# Designing a minibinder for an archaeal ACT domain-containing protein

The target was an ACT domain-containing protein from Archaea.

Target sequence: MMEIVSVFIQNMPGRLSQIMRELERFAIHGFSISDAGDFGIVQLCVEEPRAAMERLKQHDLIAHLTPALGIGKGDMNTVIEAFEEAGINIDEAIYAAIIDGEPMAVLKVSDTEHALDVLESTGITYR

Starting minibinder sequence: MNFEELLDVVLELAKRNNWKFLTLMYNRKRDEVIAAVKTPDGEILFFRTKEVEELRKQMEAEQ

Backbone model:
């Protein structure tokens, strides 16, 4: 289970550029942007998530760490089906990241302990 | 939609143009994607579902 950085932002165009610039040294592997009406949510898969979160907080951005699963590109459909059969809710937003040269899908789920049990029963490698 | 297949398309597009892959975002409820890449000049380009699907079909026709 990996940790990703979630950031709440307003005025999306200028703020995304700021986030990307401030985190350039942390090797951003992938990200997602969601619109929640009056603000945006940026989820970032980065090499050093806690340090990246603290960097963003130093620049007055609202940031926190959230758990997520990294699934290899070839296993994504199998994992999604297994989670749905087990009654595990998957966040509607999924994104791709390149981690150590490997393309991966990043997923957030409602019940991380249950999701890990399901993944272990399948034998699928995950992060 | 086949997210894994569209990812292959975006990765190949980035390789062909010497662009840096940034992300491929997929919204499962809307069945929509947004791809983002960075050019050597530092410009970020976005491609939406229709554009990515058209690229997939073009690459298949080249084979």
């Amino acid at each position: 289970m990996m940790e990703i950085v979630s950031v709440f932002i307003q005025n999306m165009p200028g703020r995304l550029s700021q986030i990307m610039r401030e985190l350039e040294r942390f090797a951003i592997h992938g990200f997602s942007i969601s619109d929640a009406g009056d603000f945006g949510i940026v989820q970032l898969c980065v090499e050093e998530p806690r340090a990246a979160m603290e960097r963003l907080k130093q620049h007055d951005l609202i940031a926190h760490l959230t758990p997520a699963l990294g699934i290899g590109k070839g296993d994504m459909n199998t994992v999604i089906e297994a989670f749905e059969e087990a009654g595990i809710n998957i966040d509607e937003a999924i994104y791709a990241a390149i981690i150590d040269g490997e393309p991966m899908a990043v997923l957030k789920v409602s019940d991380t302990e249950h999701a890990l049990d399901v993944l272990e029963s399948t034998g699928i490698t995950y992060r | 939609m086949n997210f894994e297949e569209l990812l292959d398309v975006v990765l190949e597009l980035a390789k062909r143009n010497n662009w840096k892959f940034l992300t491929l975002m997929y919204n499962r409820k809307r069945d929509e994607v947004i791809a983002a890449v960075k050019t050597p000049d530092g410009e970020i380009l976005f491609f939406r579902t229709k554009e990515v699907e058209e690229l997939r079909k073009q690459m298949e026709a080249e084979q």

All structures here were computed, and every effect on binding is a judgement drawn from the modelled interface, not a measurement.

## The first helix and first strand

The first mutant carried Phe3→Leu, and its predicted affinity fell sharply below that of the parent, the best design so far and at this point the starting one. Phe3, in the binder's first helix, had packed against the target's Met76, Tyr95 and Ala96. Leucine kept only the Met76 contact, and the binder's neighbouring Glu4 lost its own packing on that methionine. Leucine is still hydrophobic, so the likely shortfall was size and shape: it could not span the surface that a flat aromatic ring had covered.

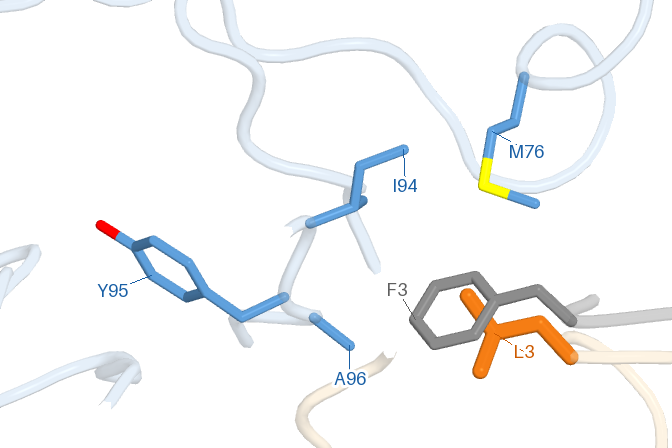
Phe3→Leu beside the target's Met76, Ile94, Tyr95 and Ala96, with the old side chain in gray, the new one in orange and target residues in blue. Throughout, dashed lines are the polar contacts of just the one model drawn; the text goes by what most predictions agree on, which may be fewer bonds.

Carrying Thr23→Met and Arg28→Asn, the binder was predicted to attach much less firmly, and it could not be placed reliably on the target. In the parent, Thr23 in the binder's first strand had packed on the target's Gly30 and Phe31 and hydrogen bonded to the backbone of Phe31 and Ala96. Arg28, in the following loop, had formed a salt bridge with the target's Glu84, bonded to the backbone at Ile90 and Glu92, and lain against Glu92 and Ile94. Methionine has no hydroxyl, and asparagine has neither arginine's charge nor its reach, so either replacement could have been responsible.

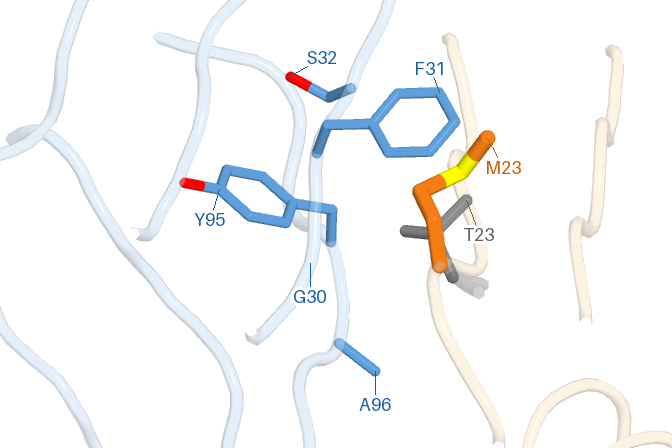
Thr23→Met with the target's Gly30, Phe31, Ser32, Tyr95 and Ala96.

Leu22→Ile, in the binder's first strand, was likely detrimental to binding relative to the parent. Both side chains packed on the target's Phe31, and the mutant even gained a hydrogen bond from the binder's Glu4 to the backbone of the target's Gly74. The contacts therefore did not explain the decline, though branching closer to the backbone may have given a poorer fit to the ring.

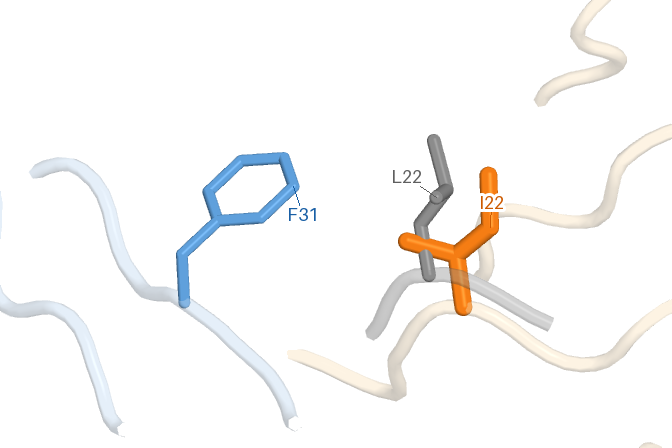
Leu22→Ile next to the target's Phe31.

Swapping in Met25→Gly was expected to leave a far weaker binder, and the model gave no trustworthy complex. Met25 had reached from the binder's first strand across the target's Phe31, Ser32 and Ile33. Glycine removes that whole side chain and also makes a strand more flexible, so the mutant probably lost both a packing surface and some backbone order.

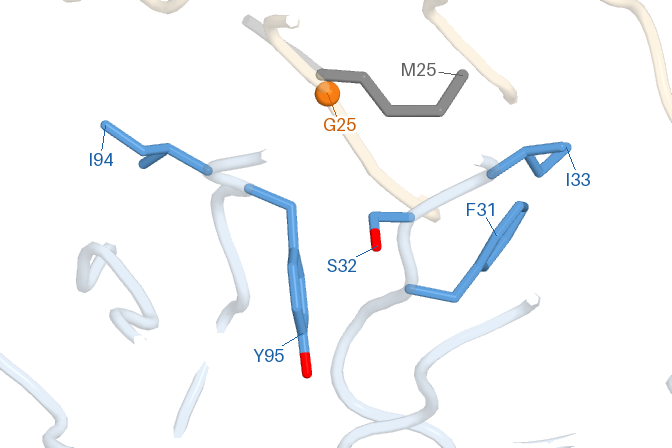
Met25→Gly with the target's Phe31, Ser32, Ile33, Ile94 and Tyr95.

Predicted affinity went down for Leu24→Ile. This strand position met the target through a backbone-to-backbone hydrogen bond with Ala96, which isoleucine preserved. The change appeared elsewhere, as the binder's Phe21 stopped packing on the same alanine. One reading is that the side chain at position 24 helped position its neighbours, even without touching the target itself.

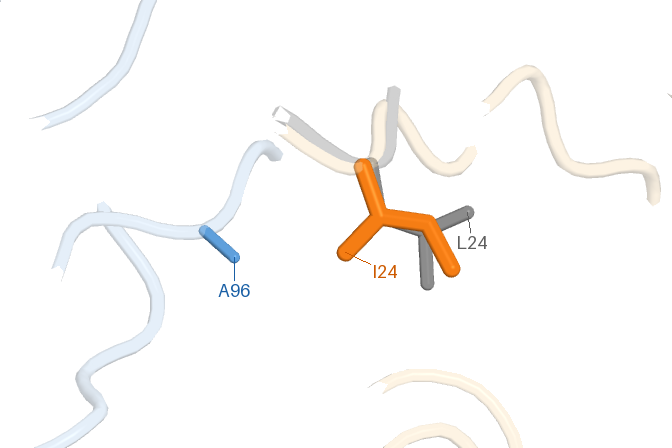
Leu24→Ile near the target's Ala96.

## The helix face toward the target's Lys73

With Leu7→Asn, the binder was predicted to hold the target far less firmly, and its placement became uncertain. Leu7, one helical turn from the binder's Phe3, had packed against the target's Lys73 and Ala96. Asparagine is similar in size but polar, and burying its amide against an alanine and the hydrocarbon stem of a lysine would probably cost hydration with little in return.

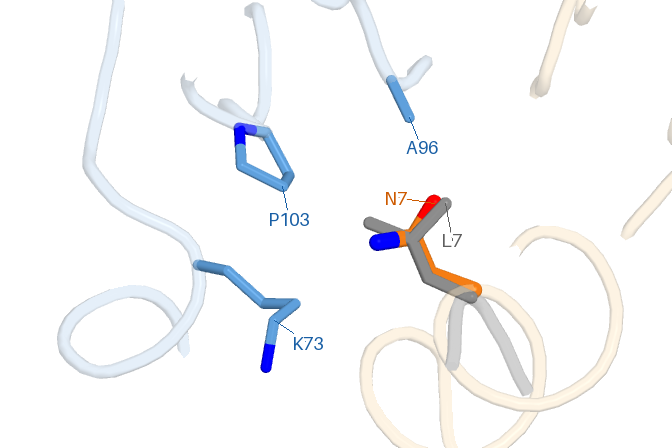
Leu7→Asn, laid onto the parent's pose, with the target's Lys73, Ala96 and Pro103.

Together, Glu4→Tyr and Leu22→Ala were likely very detrimental to binding, and no dependable binding mode emerged. The binder's Glu4 had rested against the target's Lys73 and Met76, while its Leu22 had covered the target's Phe31. Tyrosine put a bulky neutral ring where an acid had sat beside a lysine, and alanine removed most of the side chain facing Phe31. The pair did not reveal which mattered more.

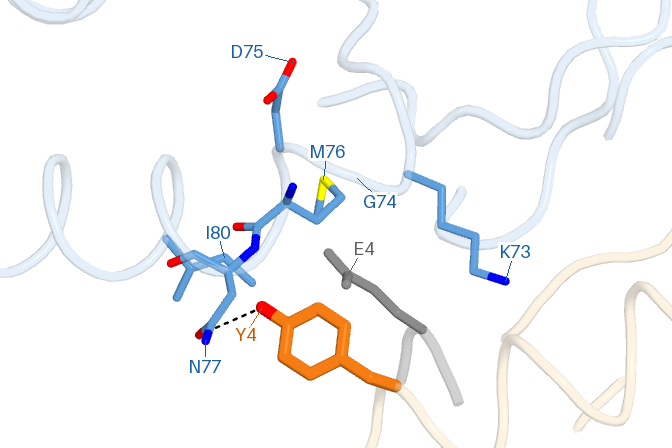
Glu4→Tyr with the target's Lys73, Gly74, Asp75, Met76, Asn77 and Ile80.

Introducing Glu4→Arg and Leu24→Lys was also expected to make a much weaker binder, again without a credible pose. Arginine reversed the charge of a residue that had lain against the target's Lys73, which may have caused repulsion. Lysine could in principle have kept the backbone bond from position 24 to the target's Ala96, but it placed a charge in a hydrophobic stretch of the binder's strand. Neither effect was isolated.

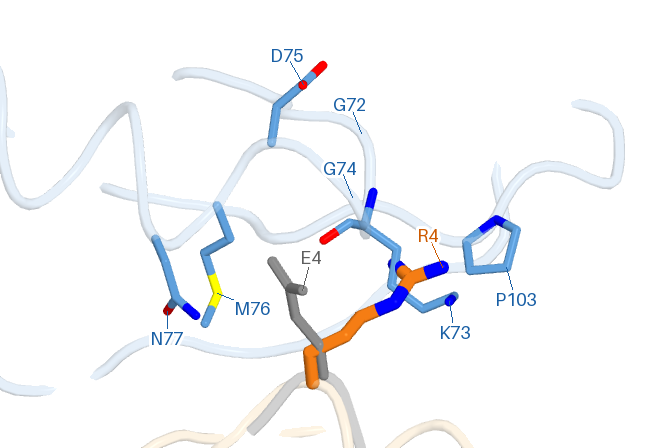
Glu4→Arg, superimposed on the parent's pose, with the target's Gly72 to Asn77 and Pro103.

## The strand along the target's Gly30 to Ile33

Predicted affinity dropped steeply for Thr23→Val, and the binder could no longer be positioned with confidence. Valine has nearly the shape of threonine, with a methyl in place of the hydroxyl. It could plausibly have matched the packing on the target's Gly30 and Phe31, but not the side-chain hydrogen bonds to the backbone of Phe31 and Ala96. This pointed to the hydroxyl as a key link to two separate strands of the target.

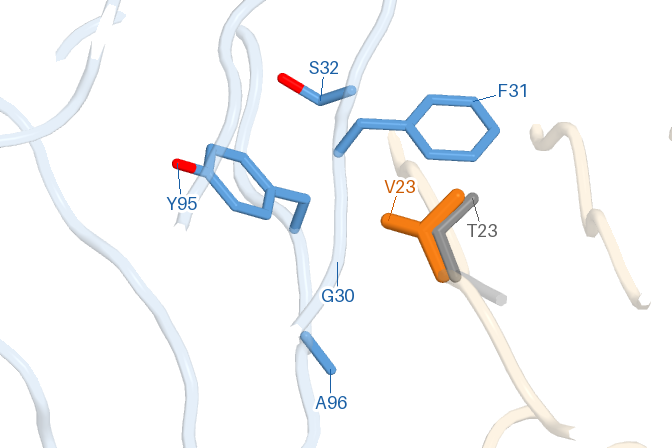
Thr23→Val with the target's Gly30, Phe31, Ser32, Tyr95 and Ala96.

Carrying Phe3→Glu and Met25→Glu, the binder was predicted to attach far more loosely, with no reliable complex to inspect. The binder's Phe3 had covered the target's Met76, Tyr95 and Ala96, and its Met25 had covered Phe31 through Ile33. Both patches are largely nonpolar and would be poor places to bury a carboxylate. Earlier mutants had shown each position to be sensitive, but the cost here could not be divided between them.

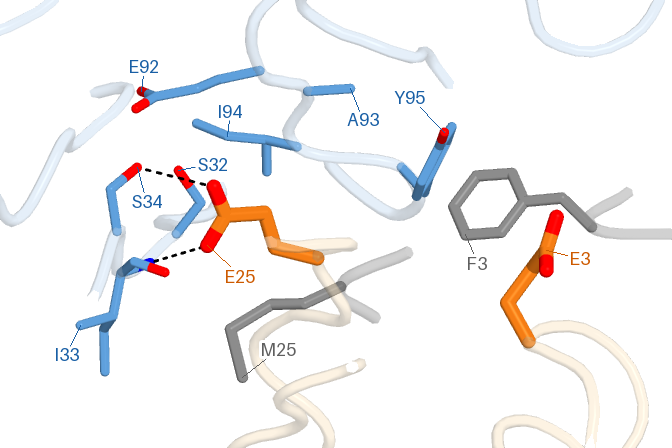
Met25→Glu and Phe3→Glu, with the target's Ser32 to Ser34 and Glu92 to Tyr95.

Relative to the parent, Leu22→Thr was likely harmful to binding. As with isoleucine, the new side chain still touched the target's Phe31, and the binder's Glu4 picked up a hydrogen bond to the backbone of the target's Gly74. No lost contact accounted for the result. Threonine and isoleucine both branch at the beta carbon, which suggested that this position preferred a side chain with its bulk farther out.

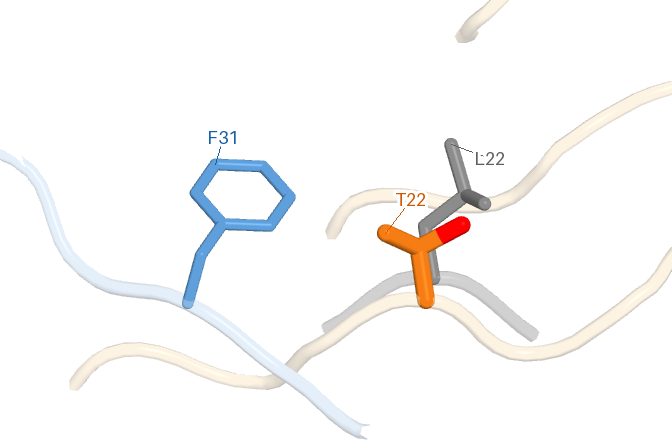
Leu22→Thr next to the target's Phe31.

Swapping in Met25→Gln was expected to give a weaker binder. Glutamine kept the packing on the target's Ser32 and Ile33 and added a hydrogen bond to the Ile33 backbone, while the binder's Phe46 gained a contact with the target's Leu16. The packing on the target's Phe31 was lost, however. Similar length may explain why glutamine fared better than glycine, but the new polar bond apparently did not repay the loss of nonpolar contact.

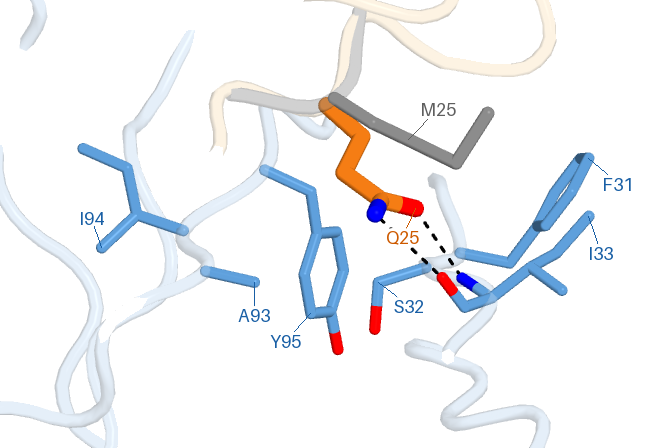
Met25→Gln with the target's Phe31, Ser32, Ile33, Ala93, Ile94 and Tyr95.

Predicted affinity declined for Thr23→Ser, though less severely than for valine. Serine retained the hydrogen bonds to the backbone of the target's Phe31 and Ala96, along with the packing on Phe31, but no longer touched Gly30. The binder's Glu4 and Phe21 also lost their packing on the target's Met76 and Ala96, respectively. Taken together, the two mutants suggested that threonine's hydroxyl did most of the work and its methyl tightened the fit.

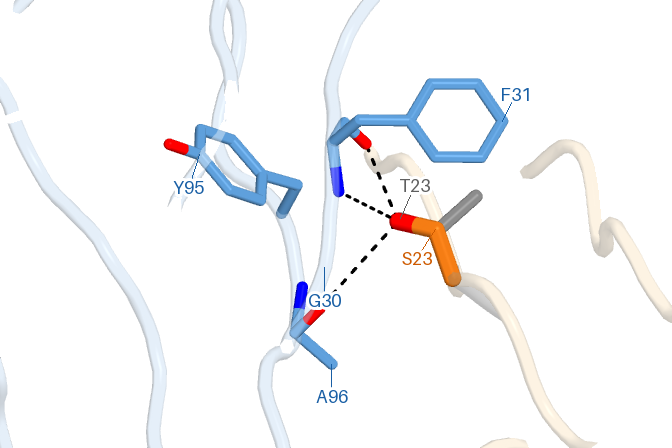
Thr23→Ser with the target's Gly30, Phe31, Tyr95 and Ala96.

## The strand's far end and the target's Ile94

Carrying Leu22→Met and Tyr26→Trp, the binder was predicted to attach more firmly, and this mutant became the parent. Met22 packed on the target's Phe31 as leucine had. Tyr26, farther along the binder's strand, had contributed a backbone-to-backbone hydrogen bond with the target's Ile94. Tryptophan kept that bond and added packing against Ile80 and Ile94, although the binder's Arg28 stopped packing on the target's Glu92. The larger ring reaching two hydrophobic side chains was a plausible source of the gain, but neither replacement was tested alone.

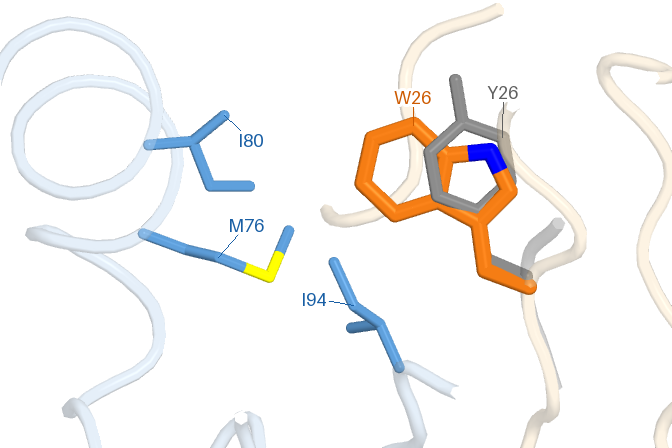
Tyr26→Trp with the target's Met76, Ile80 and Ile94.

Added to this new parent, Asn27→Lys was likely beneficial for binding, and it too was carried forward. Asn27, in the binder's strand, had only grazed the target's Glu92. The longer lysine hydrogen bonded to the backbone of the target's Ile33, and next to it the binder's Arg28 gained packing on the target's Ile90 and hydrogen bonds to the backbone of Ile90 and Asp91. Reaching a backbone carbonyl may have steadied the strand's end and helped seat the loop. No salt bridge from the lysine to Glu92 was seen.

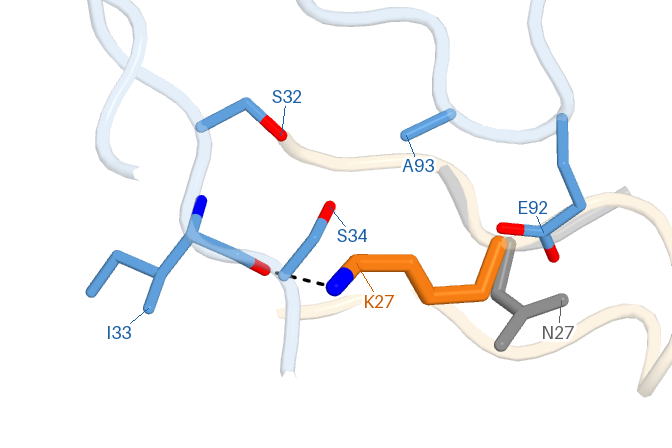
Asn27→Lys with the target's Ser32, Ile33, Ser34, Glu92 and Ala93.

## The second helix and the strand's centre

Swapping in Val52→Ile was expected to weaken the binder relative to the parent, which now held Met22, Trp26 and Lys27. Neither side chain at this position in the binder's second helix made a consistent contact with the target. Even so, the binder's Glu4 and Thr23 lost hydrogen bonds to the backbone of the target's Asn77 and Ala96, respectively, and its Arg28 lost the salt bridge to the target's Glu84. The extra carbon may have shifted the binder's internal packing, though the contacts did not show how.

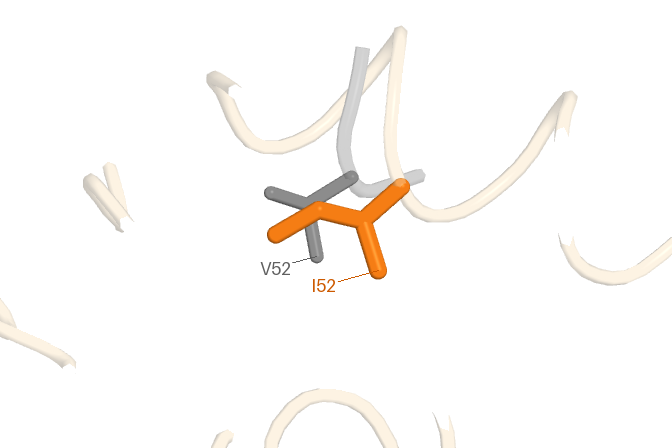
Val52→Ile, with no target residue close enough to be drawn.

Predicted affinity fell sharply for Thr23→Trp. Tryptophan packed on the target's Gly30 and Phe31 but gave up threonine's hydrogen bonds to the backbone of Phe31 and Ala96. The binder's Leu11 and Met22 lost contact with the target's Pro103 and Phe31, respectively. The start of the binder's first helix also shifted: Asn2 met the target's Asn77, Phe3 reached the target's Ile94, and Glu4 bonded to Asn77 through its own backbone instead of its side chain. The large ring probably displaced the binder from a site that suited a small hydroxyl-bearing residue.

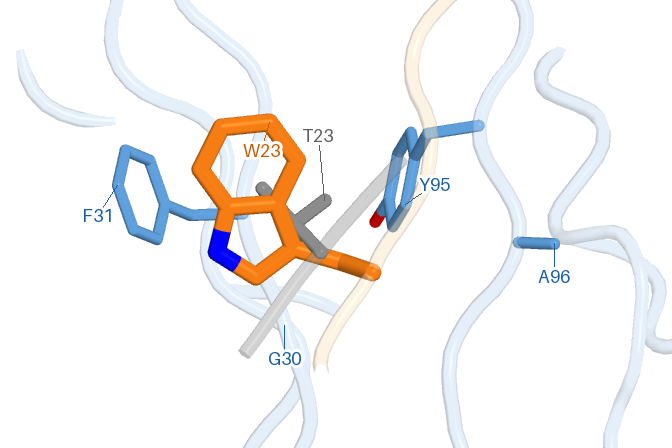
Thr23→Trp with the target's Gly30, Phe31, Tyr95 and Ala96.

## The whole interface

The best design overall combined Leu22→Met, Tyr26→Trp and Asn27→Lys. It was predicted to bind far better than the starting design, and its interface was modelled with confidence.

Final minibinder sequence: MNFEELLDVVLELAKRNNWKFMTLMWKRKRDEVIAAVKTPDGEILFFRTKEVEELRKQMEAEQ

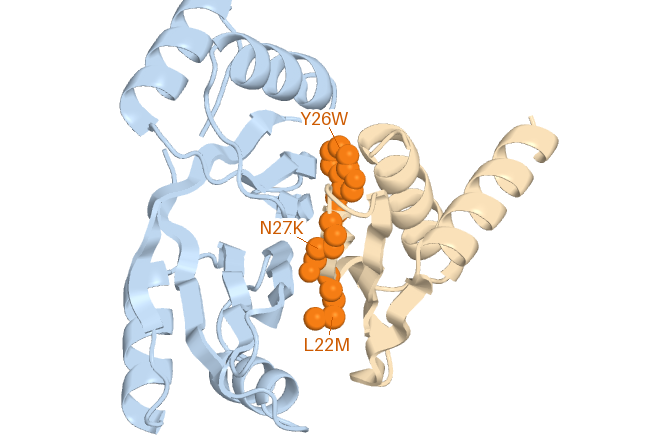
The whole final complex, with the target in pale blue, the binder in pale orange and the side chains that differ from the start as orange spheres.

The predictions favored a binder strand that paired with the target's backbone at Ala96 and Ile94, through positions 24 and 26. Along it they favored threonine at 23 for its hydrogen bonds and close fit, leucine at 24, and methionine at 25 over the target's Phe31 to Ile33. Position 22 suited leucine or methionine against Phe31. The best design also placed tryptophan at 26 against the target's Ile80 and Ile94, lysine at 27 to reach the Ile33 backbone, and arginine at 28 to engage Glu84 and the Ile90 to Glu92 loop.

On the binder's first helix, the models favored an aromatic ring at 3 over the target's Met76, Tyr95 and Ala96, and a nonpolar side chain at 7. The best design kept Glu4 bonded to the target's backbone at Gly74, Met76 and Asn77, and Asp8 paired with the target's Lys73, though neither acid was varied alone.

The predictions argued against polar side chains at 7 and 25, a smaller side chain at 3, beta-branching at 22 and 24, and every tested departure from threonine at 23. Even a conservative replacement away from the target, at 52, carried a predicted cost.